# Designing a minibinder against a cyanobacterial cyclase

The target is a cyclase from Cyanophyceae, possibly a single domain of it.

Target sequence: MPWRSSSSLTGSRVLPPRDRQGGKRIYQVGCKNFIIFSAQVEIYLQVTEIPSRQIQFRLESGTFENFSADLDLEDYSDGTLITYSVQATPTFPIPAVFIQQALQLEMPKNMQQMRLCLSRDNC

Starting binder sequence: MEVRYNKEKGLLEFYKEEDGKEKYLALRMPPEYLAEFLEEFEGLSEEEQEEEAEDLVEFFFAFVEPN

The two are predicted to dock like this:
Amino acid sequence: MPWRSSSSLTGSRVLPPRDRQGGKRIYQVGCKNFIIFSAQVEIYLQVTEIPSRQIQFRLESGTFENFSADLDLEDYSDGTLITYSVQATPTFPIPAVFIQQALQLEMPKNMQQMRLCLSRDNC
Amino acid sequence: MEVRYNKEKGLLEFYKEEDGKEKYLALRMPPEYLAEFLEEFEGLSEEEQEEEAEDLVEFFFAFVEPN
Repeated sequence: MPWRSSSSLTGSRVLPPRDRQGGKRIYQVGCKNFIIFSAQVEIYLQVTEIPSRQIQFRLESGTFENFSADLDLEDYSDGTLITYSVQATPTFPIPAVFIQQALQLEMPKNMQQMRLCLSRDNC
Repeated sequence: MEVRYNKEKGLLEFYKEEDGKEKYLALRMPPEYLAEFLEEFEGLSEEEQEEEAEDLVEFFFAFVEPN
């Protein structure tokens, strides 16, 4: 049995609205040991629902410089397509290492160029 | 799962399609950490690399999925 969703998220709460315009707010804490690094995250999110179409998550504060997420719903005659998108800039020290799996297809050329650039700061 | 580095935007992008769901994760990556990541990540087996990427995607989406 995969139990990975419960091991990642160690706390989640719905918070009172910050003001009377009162969108839903959530507070979440997550912790995960990866093979090559560990992450600890605390995040406060503003949640906005557009009925039958979208749920938006926007960063109030946390261990991120930026965080935004959208859950989009599109109905078809035979089902519903759900599209999740997350964009994030963590501030926690992803342990000295960022993960670059994309480099599999373009990696021989781009990574060699990136390695050269990284040794000289910001090509 | 598909993973790419978008050099123009400085983003590490993950894309996964599963059972009527599309999941996209974009992480901004400072270039100075890339070489260290490659060294450690390339030391993993292909199976471990796939697992690590899957776990990262699931970790970030746990904060916004309804369960």

All structures and outcomes here are computed predictions, and none has been tested experimentally.

## Candidate 1

Q: Binder Glu8 sits in a loop with no stable target contact. Is predicted binding lower or higher after Glu8Lys?

A: Neither; it is essentially the same. The pose shifts, and the lysine only grazes target Asp121, probably too lightly for their opposite charges to matter. The starting design remains the parent sequence.

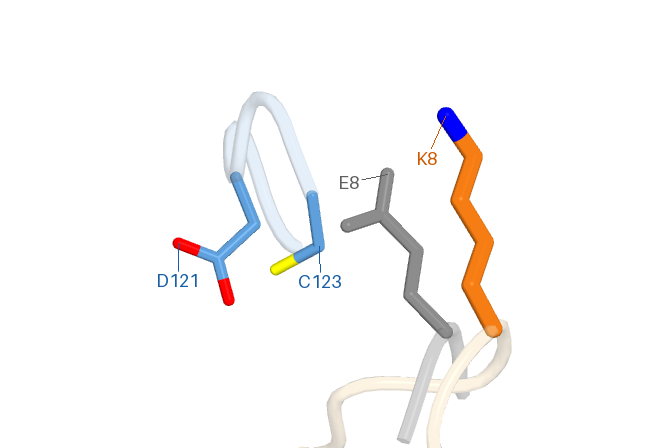
Glu8Lys near target Asp121 and Cys123, with the old side chain gray, the new one orange and target residues blue. Each close-up shows one of several predicted models, with close polar atoms joined by dashes; the description keeps to bonds found in a majority of the models.

## Candidate 2

Q: Binder Lys21, in strand 3, rests against target Ile82, while Tyr33, in helix 1, brushes target Phe98. Is a Lys21Ile, Tyr33Gln variant predicted to bind better or worse than the parent sequence?

A: Better, and both changes carry forward. In a shifted pose, Ile21 meets target Ile82 and Tyr84, while Gln33 lies against target Ile94 and hydrogen-bonds to its backbone. A hydrophobic strand residue and a new polar anchor could each help, but their effects are not separated.

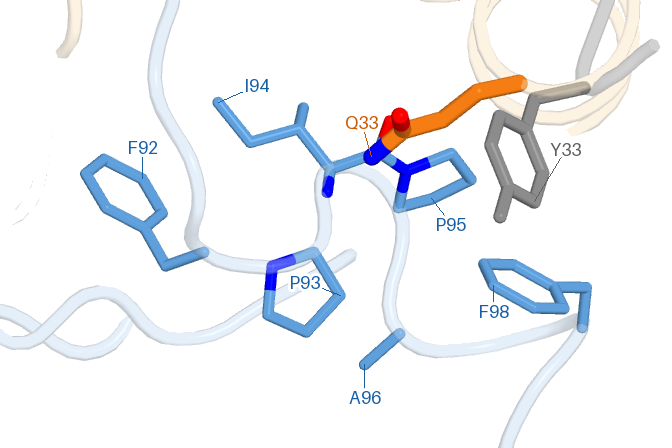
Tyr33Gln beside target Phe92 to Ala96 and Phe98.

## Candidate 3

Q: In binder strand 3, Ala26 makes backbone hydrogen bonds with target Val86 and Ala88, and Arg28 with Ala88. Glu52, in helix 2, hydrogen-bonds to the backbone of target Ile35 and Ile36. Do Ala26Pro, Arg28Leu and Glu52Gln together cost any predicted binding?

A: Yes, a great deal, so the parent sequence stays. No reliable pose emerges. Proline lacks the backbone NH needed for strand pairing, and glutamine removes a charge suited to backbone NH groups. Either could contribute, though no change is tested alone.

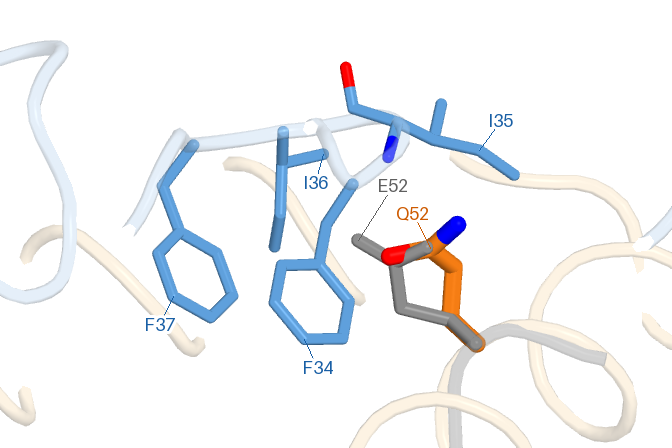
Glu52Gln laid onto the parent's pose, beside target Phe34 to Phe37.

## Candidate 4

Q: Binder Phe41, in helix 1, leans on target Ile36. Is predicted binding lower or higher after Phe41Tyr?

A: Neither, and the change is dropped. Tyrosine only skims Ile36, and nearby binder residues lose contact with target Ile94 and Pro95. The added hydroxyl seems to offer nothing to this hydrophobic patch.

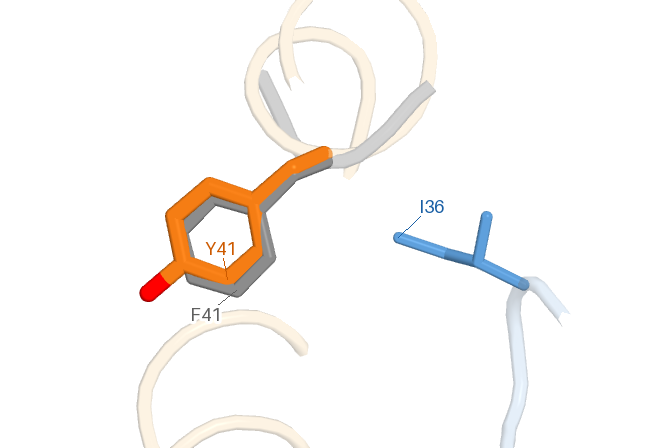
Phe41Tyr beside target Ile36, with the old binder laid onto the new pose.

## Candidate 5

Q: Binder Glu22 and Tyr24 pair through their backbones with target Ile82, Tyr84 and Val86. Glu22 also hydrogen-bonds to target Thr83, and Tyr24 touches Ser85. Binder Leu56, in helix 2, meets target Phe34 and Phe37. Should a Glu22Arg, Tyr24Asn, Leu56Ile variant bind better or worse?

A: Better; predicted binding improves, and this becomes the parent sequence. The strand pairing survives, Ile56 keeps both phenylalanines, and binder Leu44 gains contact with target Ile35. The Thr83 bond and the contact between position 24 and Ser85 disappear. These contacts neither explain the gain nor single out a change.

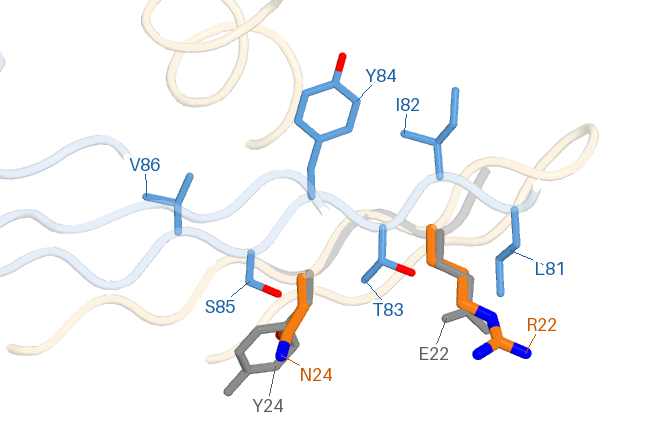
Glu22Arg and Tyr24Asn along target Leu81 to Val86.

## Candidate 6

Q: Binder Leu27, in strand 3, grazes target Ala88. In helix 2, Glu48 touches target Ile35, and Glu52 grips the Phe34 to Ile36 loop. Is there a predicted cost to Leu27Phe, Glu48Ile and Glu52Phe?

A: Yes, a large one, and all are discarded. Phe27 reaches target Ala88 and Pro90, but positions 48 and 52 lose steady contact, and binder Gln33 loses its hydrogen bond. Phenylalanine cannot reproduce Glu52's bonds to the target backbone, a plausible but unisolated cause.

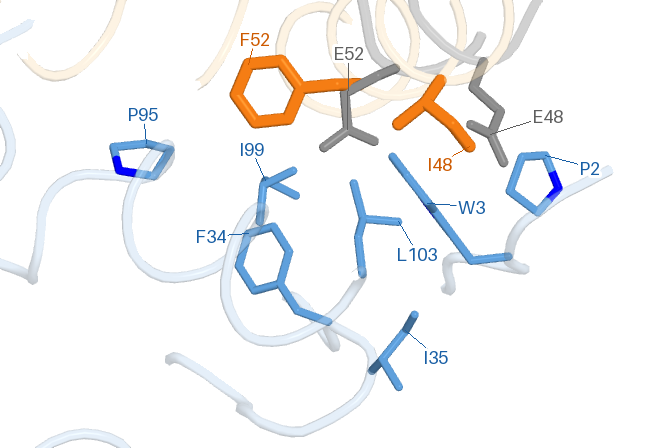
Glu52Phe and Glu48Ile, with target residues including Phe34, Ile35, Pro95 and Ile99.

## Candidate 7

Q: Binder Ile21 lies against target Ile82 and Tyr84. Does Ile21Leu lower or raise predicted binding?

A: Neither, so Ile21 stays. Leucine keeps Ile82 but loses Tyr84, suggesting that the exact shape of this hydrophobic side chain matters little.

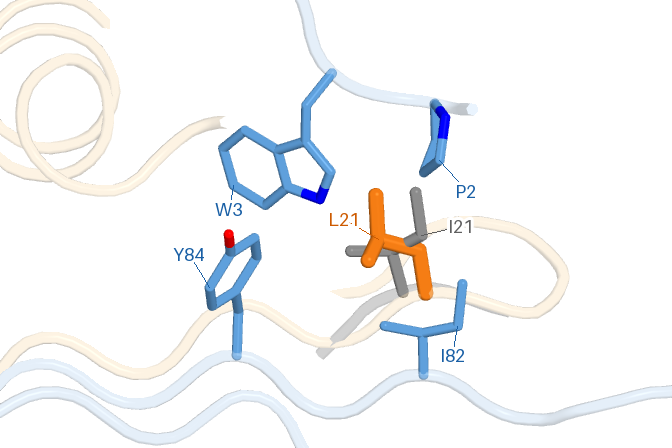
Ile21Leu with target Pro2, Trp3, Ile82 and Tyr84.

## Candidate 8

Q: Binder Phe60, in helix 2, meets target Phe64, while the terminal Asn67 has no lasting contact. Is a Phe60Tyr, Asn67Arg variant expected to bind better or worse?

A: Worse; predicted binding drops, and neither change is kept. Tyr60 touches target Phe64 and Ala88, while Arg67 finds no steady partner. Placing a hydroxyl among hydrophobic residues may be costly, although an effect of the arginine cannot be excluded.

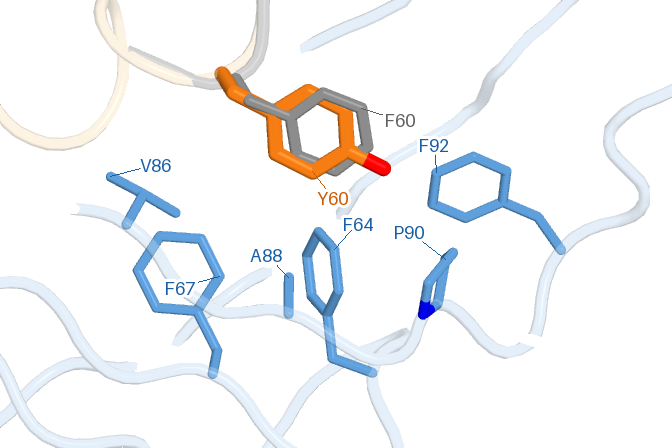
Phe60Tyr among target Phe64, Phe67, Val86, Ala88, Pro90 and Phe92.

## Candidate 9

Q: Binder Phe61, in helix 2, covers target Tyr84, Ser85 and Val86. Does Phe61Met cost anything in predicted binding?

A: No, the prediction improves, and Met61 joins the parent sequence. Methionine retains Tyr84 and Val86, while binder Asn24 now touches Ser85. A flexible hydrophobic chain may fit beside the paired strands more comfortably than a rigid ring.

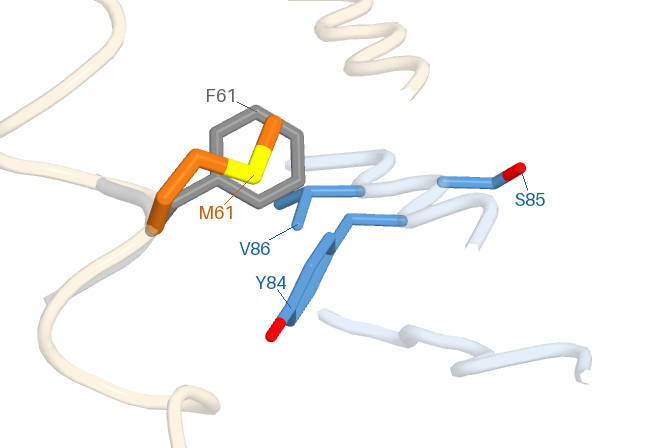
Phe61Met against target Tyr84, Ser85 and Val86.

## Candidate 10

Q: Binder Phe60 rests against target Phe64. Is predicted binding lower or higher after Phe60Met?

A: Essentially the same, so Phe60 stays. Methionine touches target Phe64 and Phe67. This position apparently accepts a nonpolar side chain with or without a ring.

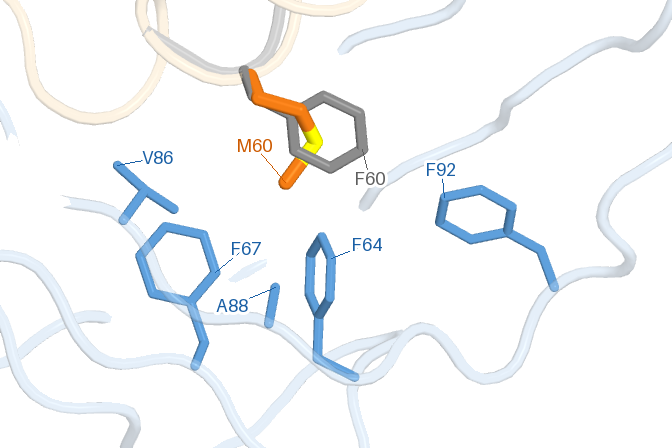
Phe60Met among target Phe64, Phe67, Val86, Ala88 and Phe92.

## Candidate 11

Q: Binder Lys23, in strand 3, lies along target Tyr84. Would the Lys23Arg variant be a better or worse choice than the parent sequence?

A: Neither; predicted binding is about the same, and Lys23 stays. Arginine only brushes Tyr84, and binder Pro66 loses target Leu71. Keeping a long, positive side chain may be enough to offset these lighter contacts.

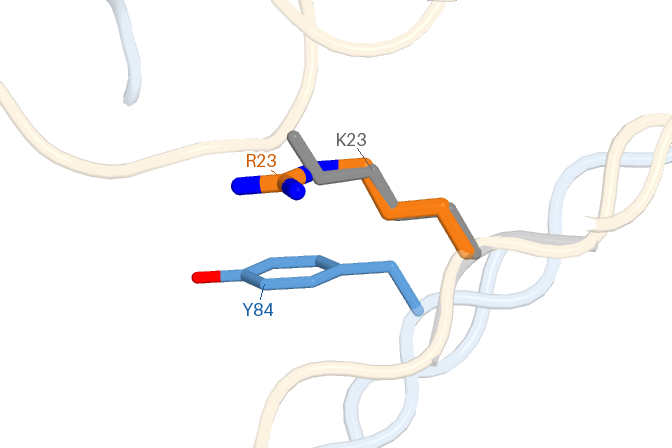
Lys23Arg beside target Tyr84.

## Candidate 12

Q: Binder Gln33 touches target Ile94 and hydrogen-bonds to its backbone. Does Gln33Glu sacrifice any predicted binding?

A: No; it holds level, and the parent sequence is unchanged. Glutamate preserves both interactions, probably because either side chain can offer an oxygen to a backbone NH.

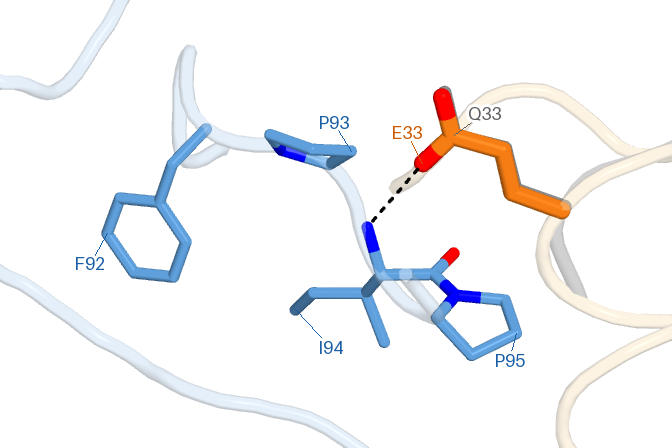
Gln33Glu beside target Phe92 to Pro95.

## Candidate 13

Q: Binder Glu8, in a loop, and Glu13, in strand 2, have no stable target contacts, while Lys23 meets target Tyr84. Is predicted binding lower or higher after Glu8Lys, Glu13Leu and Lys23Arg?

A: Neither, and none is retained. Lys8 and Leu13 stay off the target, which probably explains their lack of effect. As before, Arg23 skims Tyr84 and binder Pro66 loses target Leu71.

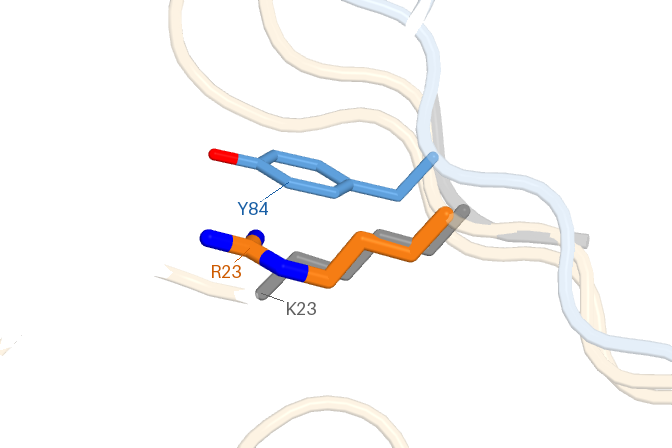
Lys23Arg next to target Tyr84.

## Candidate 14

Q: Binder Arg28 shares a backbone hydrogen bond with target Ala88, Glu40 in helix 1 touches target Ile36, and Glu48 grazes target Ile35. Is an Arg28Met, Glu40Phe, Glu48Ser variant predicted to bind better or worse?

A: About the same, so the parent sequence stands. Met28 keeps the backbone bond and adds target Thr89, Phe40 spreads across target Ile36, Pro95 and Gln100, and Ser48 loses contact. Arg28 and Glu48 thus look replaceable, which points suspicion toward the other changes in candidates 3 and 6.

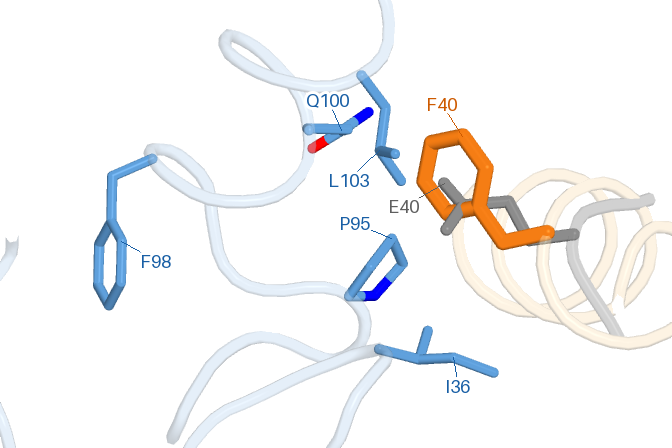
Glu40Phe with target Ile36, Pro95, Phe98, Gln100 and Leu103.

## Candidate 15

Q: Binder Val64, in helix 2, nestles against target Phe57, Phe67 and Ala69. Does Val64Ile carry a predicted binding cost?

A: No, but it brings no gain, and Val64 stays. Isoleucine keeps those neighbors and also reaches target Tyr84 and Val86. The pocket seems to have room for it, yet valine may already fill it adequately.

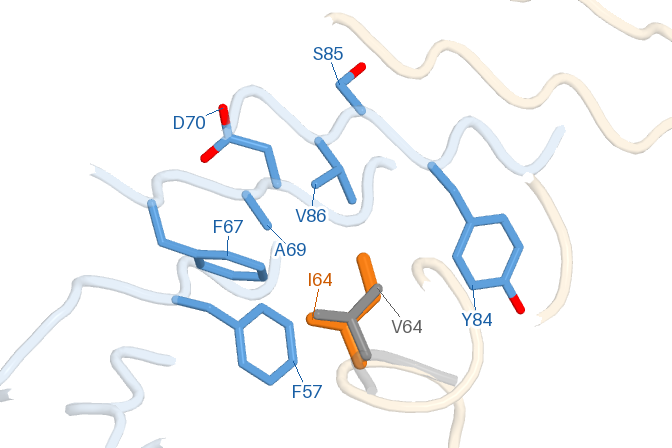
Val64Ile among target Phe57, Phe67, Ala69, Tyr84 and Val86.

## Candidate 16

Q: Binder Asp19 sits in a loop without steady target contact, and Lys23 rests on target Tyr84. Do Asp19Gly and Lys23Arg lower or raise predicted binding?

A: Neither, and both are set aside. Gly19 also makes no lasting contact, Arg23 again just brushes Tyr84, and binder Pro66 loses target Leu71. The glycine appears to add nothing to Lys23Arg alone.

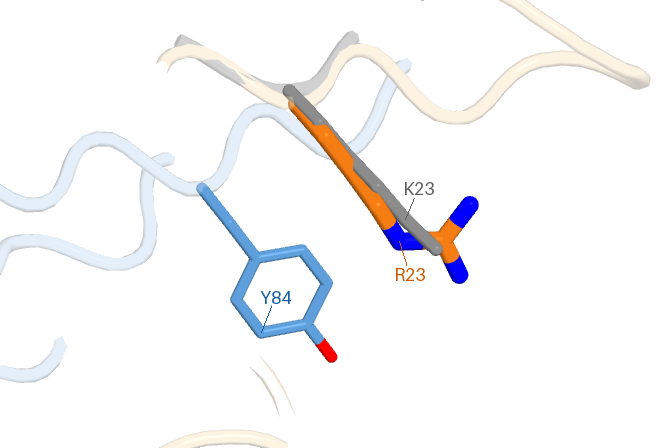
Lys23Arg alongside target Tyr84.

## Candidate 17

Q: Binder Lys23 meets target Tyr84, and Gln33 hydrogen-bonds to the backbone of target Ile94. Is a Lys23Trp, Gln33Met variant expected to bind better or worse?

A: Worse; predicted binding falls, and the parent sequence stays. Trp23 still contacts Tyr84 and Met33 still touches Ile94, but the hydrogen bond is gone, as is binder Met29's contact with Ile94. Losing that bond is a plausible cause, since glutamate preserves it at no predicted cost, but the bulky tryptophan may share the blame.

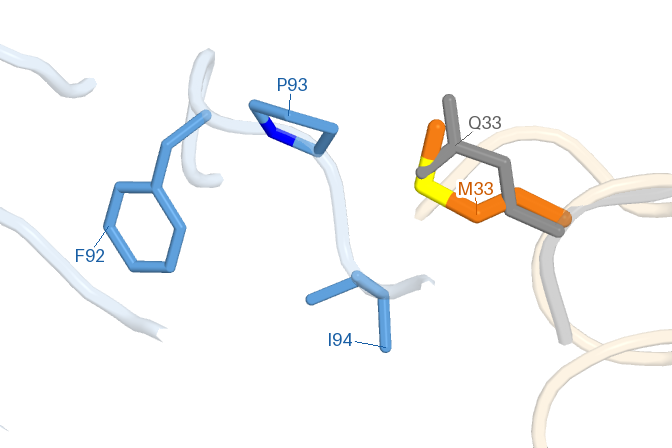
Gln33Met beside target Phe92, Pro93 and Ile94.

## What this target wants from a binder

The best design overall is candidate 9, which carries Lys21Ile, Glu22Arg, Tyr24Asn, Tyr33Gln, Leu56Ile and Phe61Met. It is predicted to bind far better than the start, with a confidently modelled interface.

Final binder sequence: MEVRYNKEKGLLEFYKEEDGIRKNLALRMPPEQLAEFLEEFEGLSEEEQEEEAEDIVEFFMAFVEPN

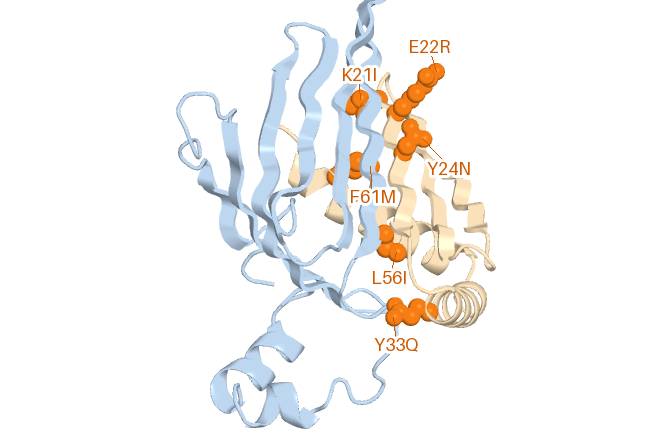
The final complex, with the target pale blue, the binder pale orange and side chains that differ from the start as orange spheres.

The predictions favor a binder strand that pairs with target Ile82 to Ala88 through the backbones of positions 20, 22, 24, 26 and 28. Several side chains along it can vary, with isoleucine or leucine suiting 21 and lysine or arginine suiting 23.

They also favor a hydrophobic face on binder helix 2: isoleucine or leucine at 56, phenylalanine or methionine at 60, methionine over phenylalanine at 61, and valine or isoleucine at 64. Binder Phe59 and Phe63 contact the target sheet around Gly30 and Val41, though neither is varied here.

The target's loops appear to want polar partners for their backbones: glutamate at binder position 52 for target Ile35 and Ile36, and glutamine or glutamate at 33 for target Ile94.

The predictions argue against proline in the paired strand, replacing Glu52, tyrosine at 60, and methionine at 33 with tryptophan at 23, although all of these warnings come from combined changes. Extra hydrophobic contact alone, or changes away from the interface, bring no predicted gain.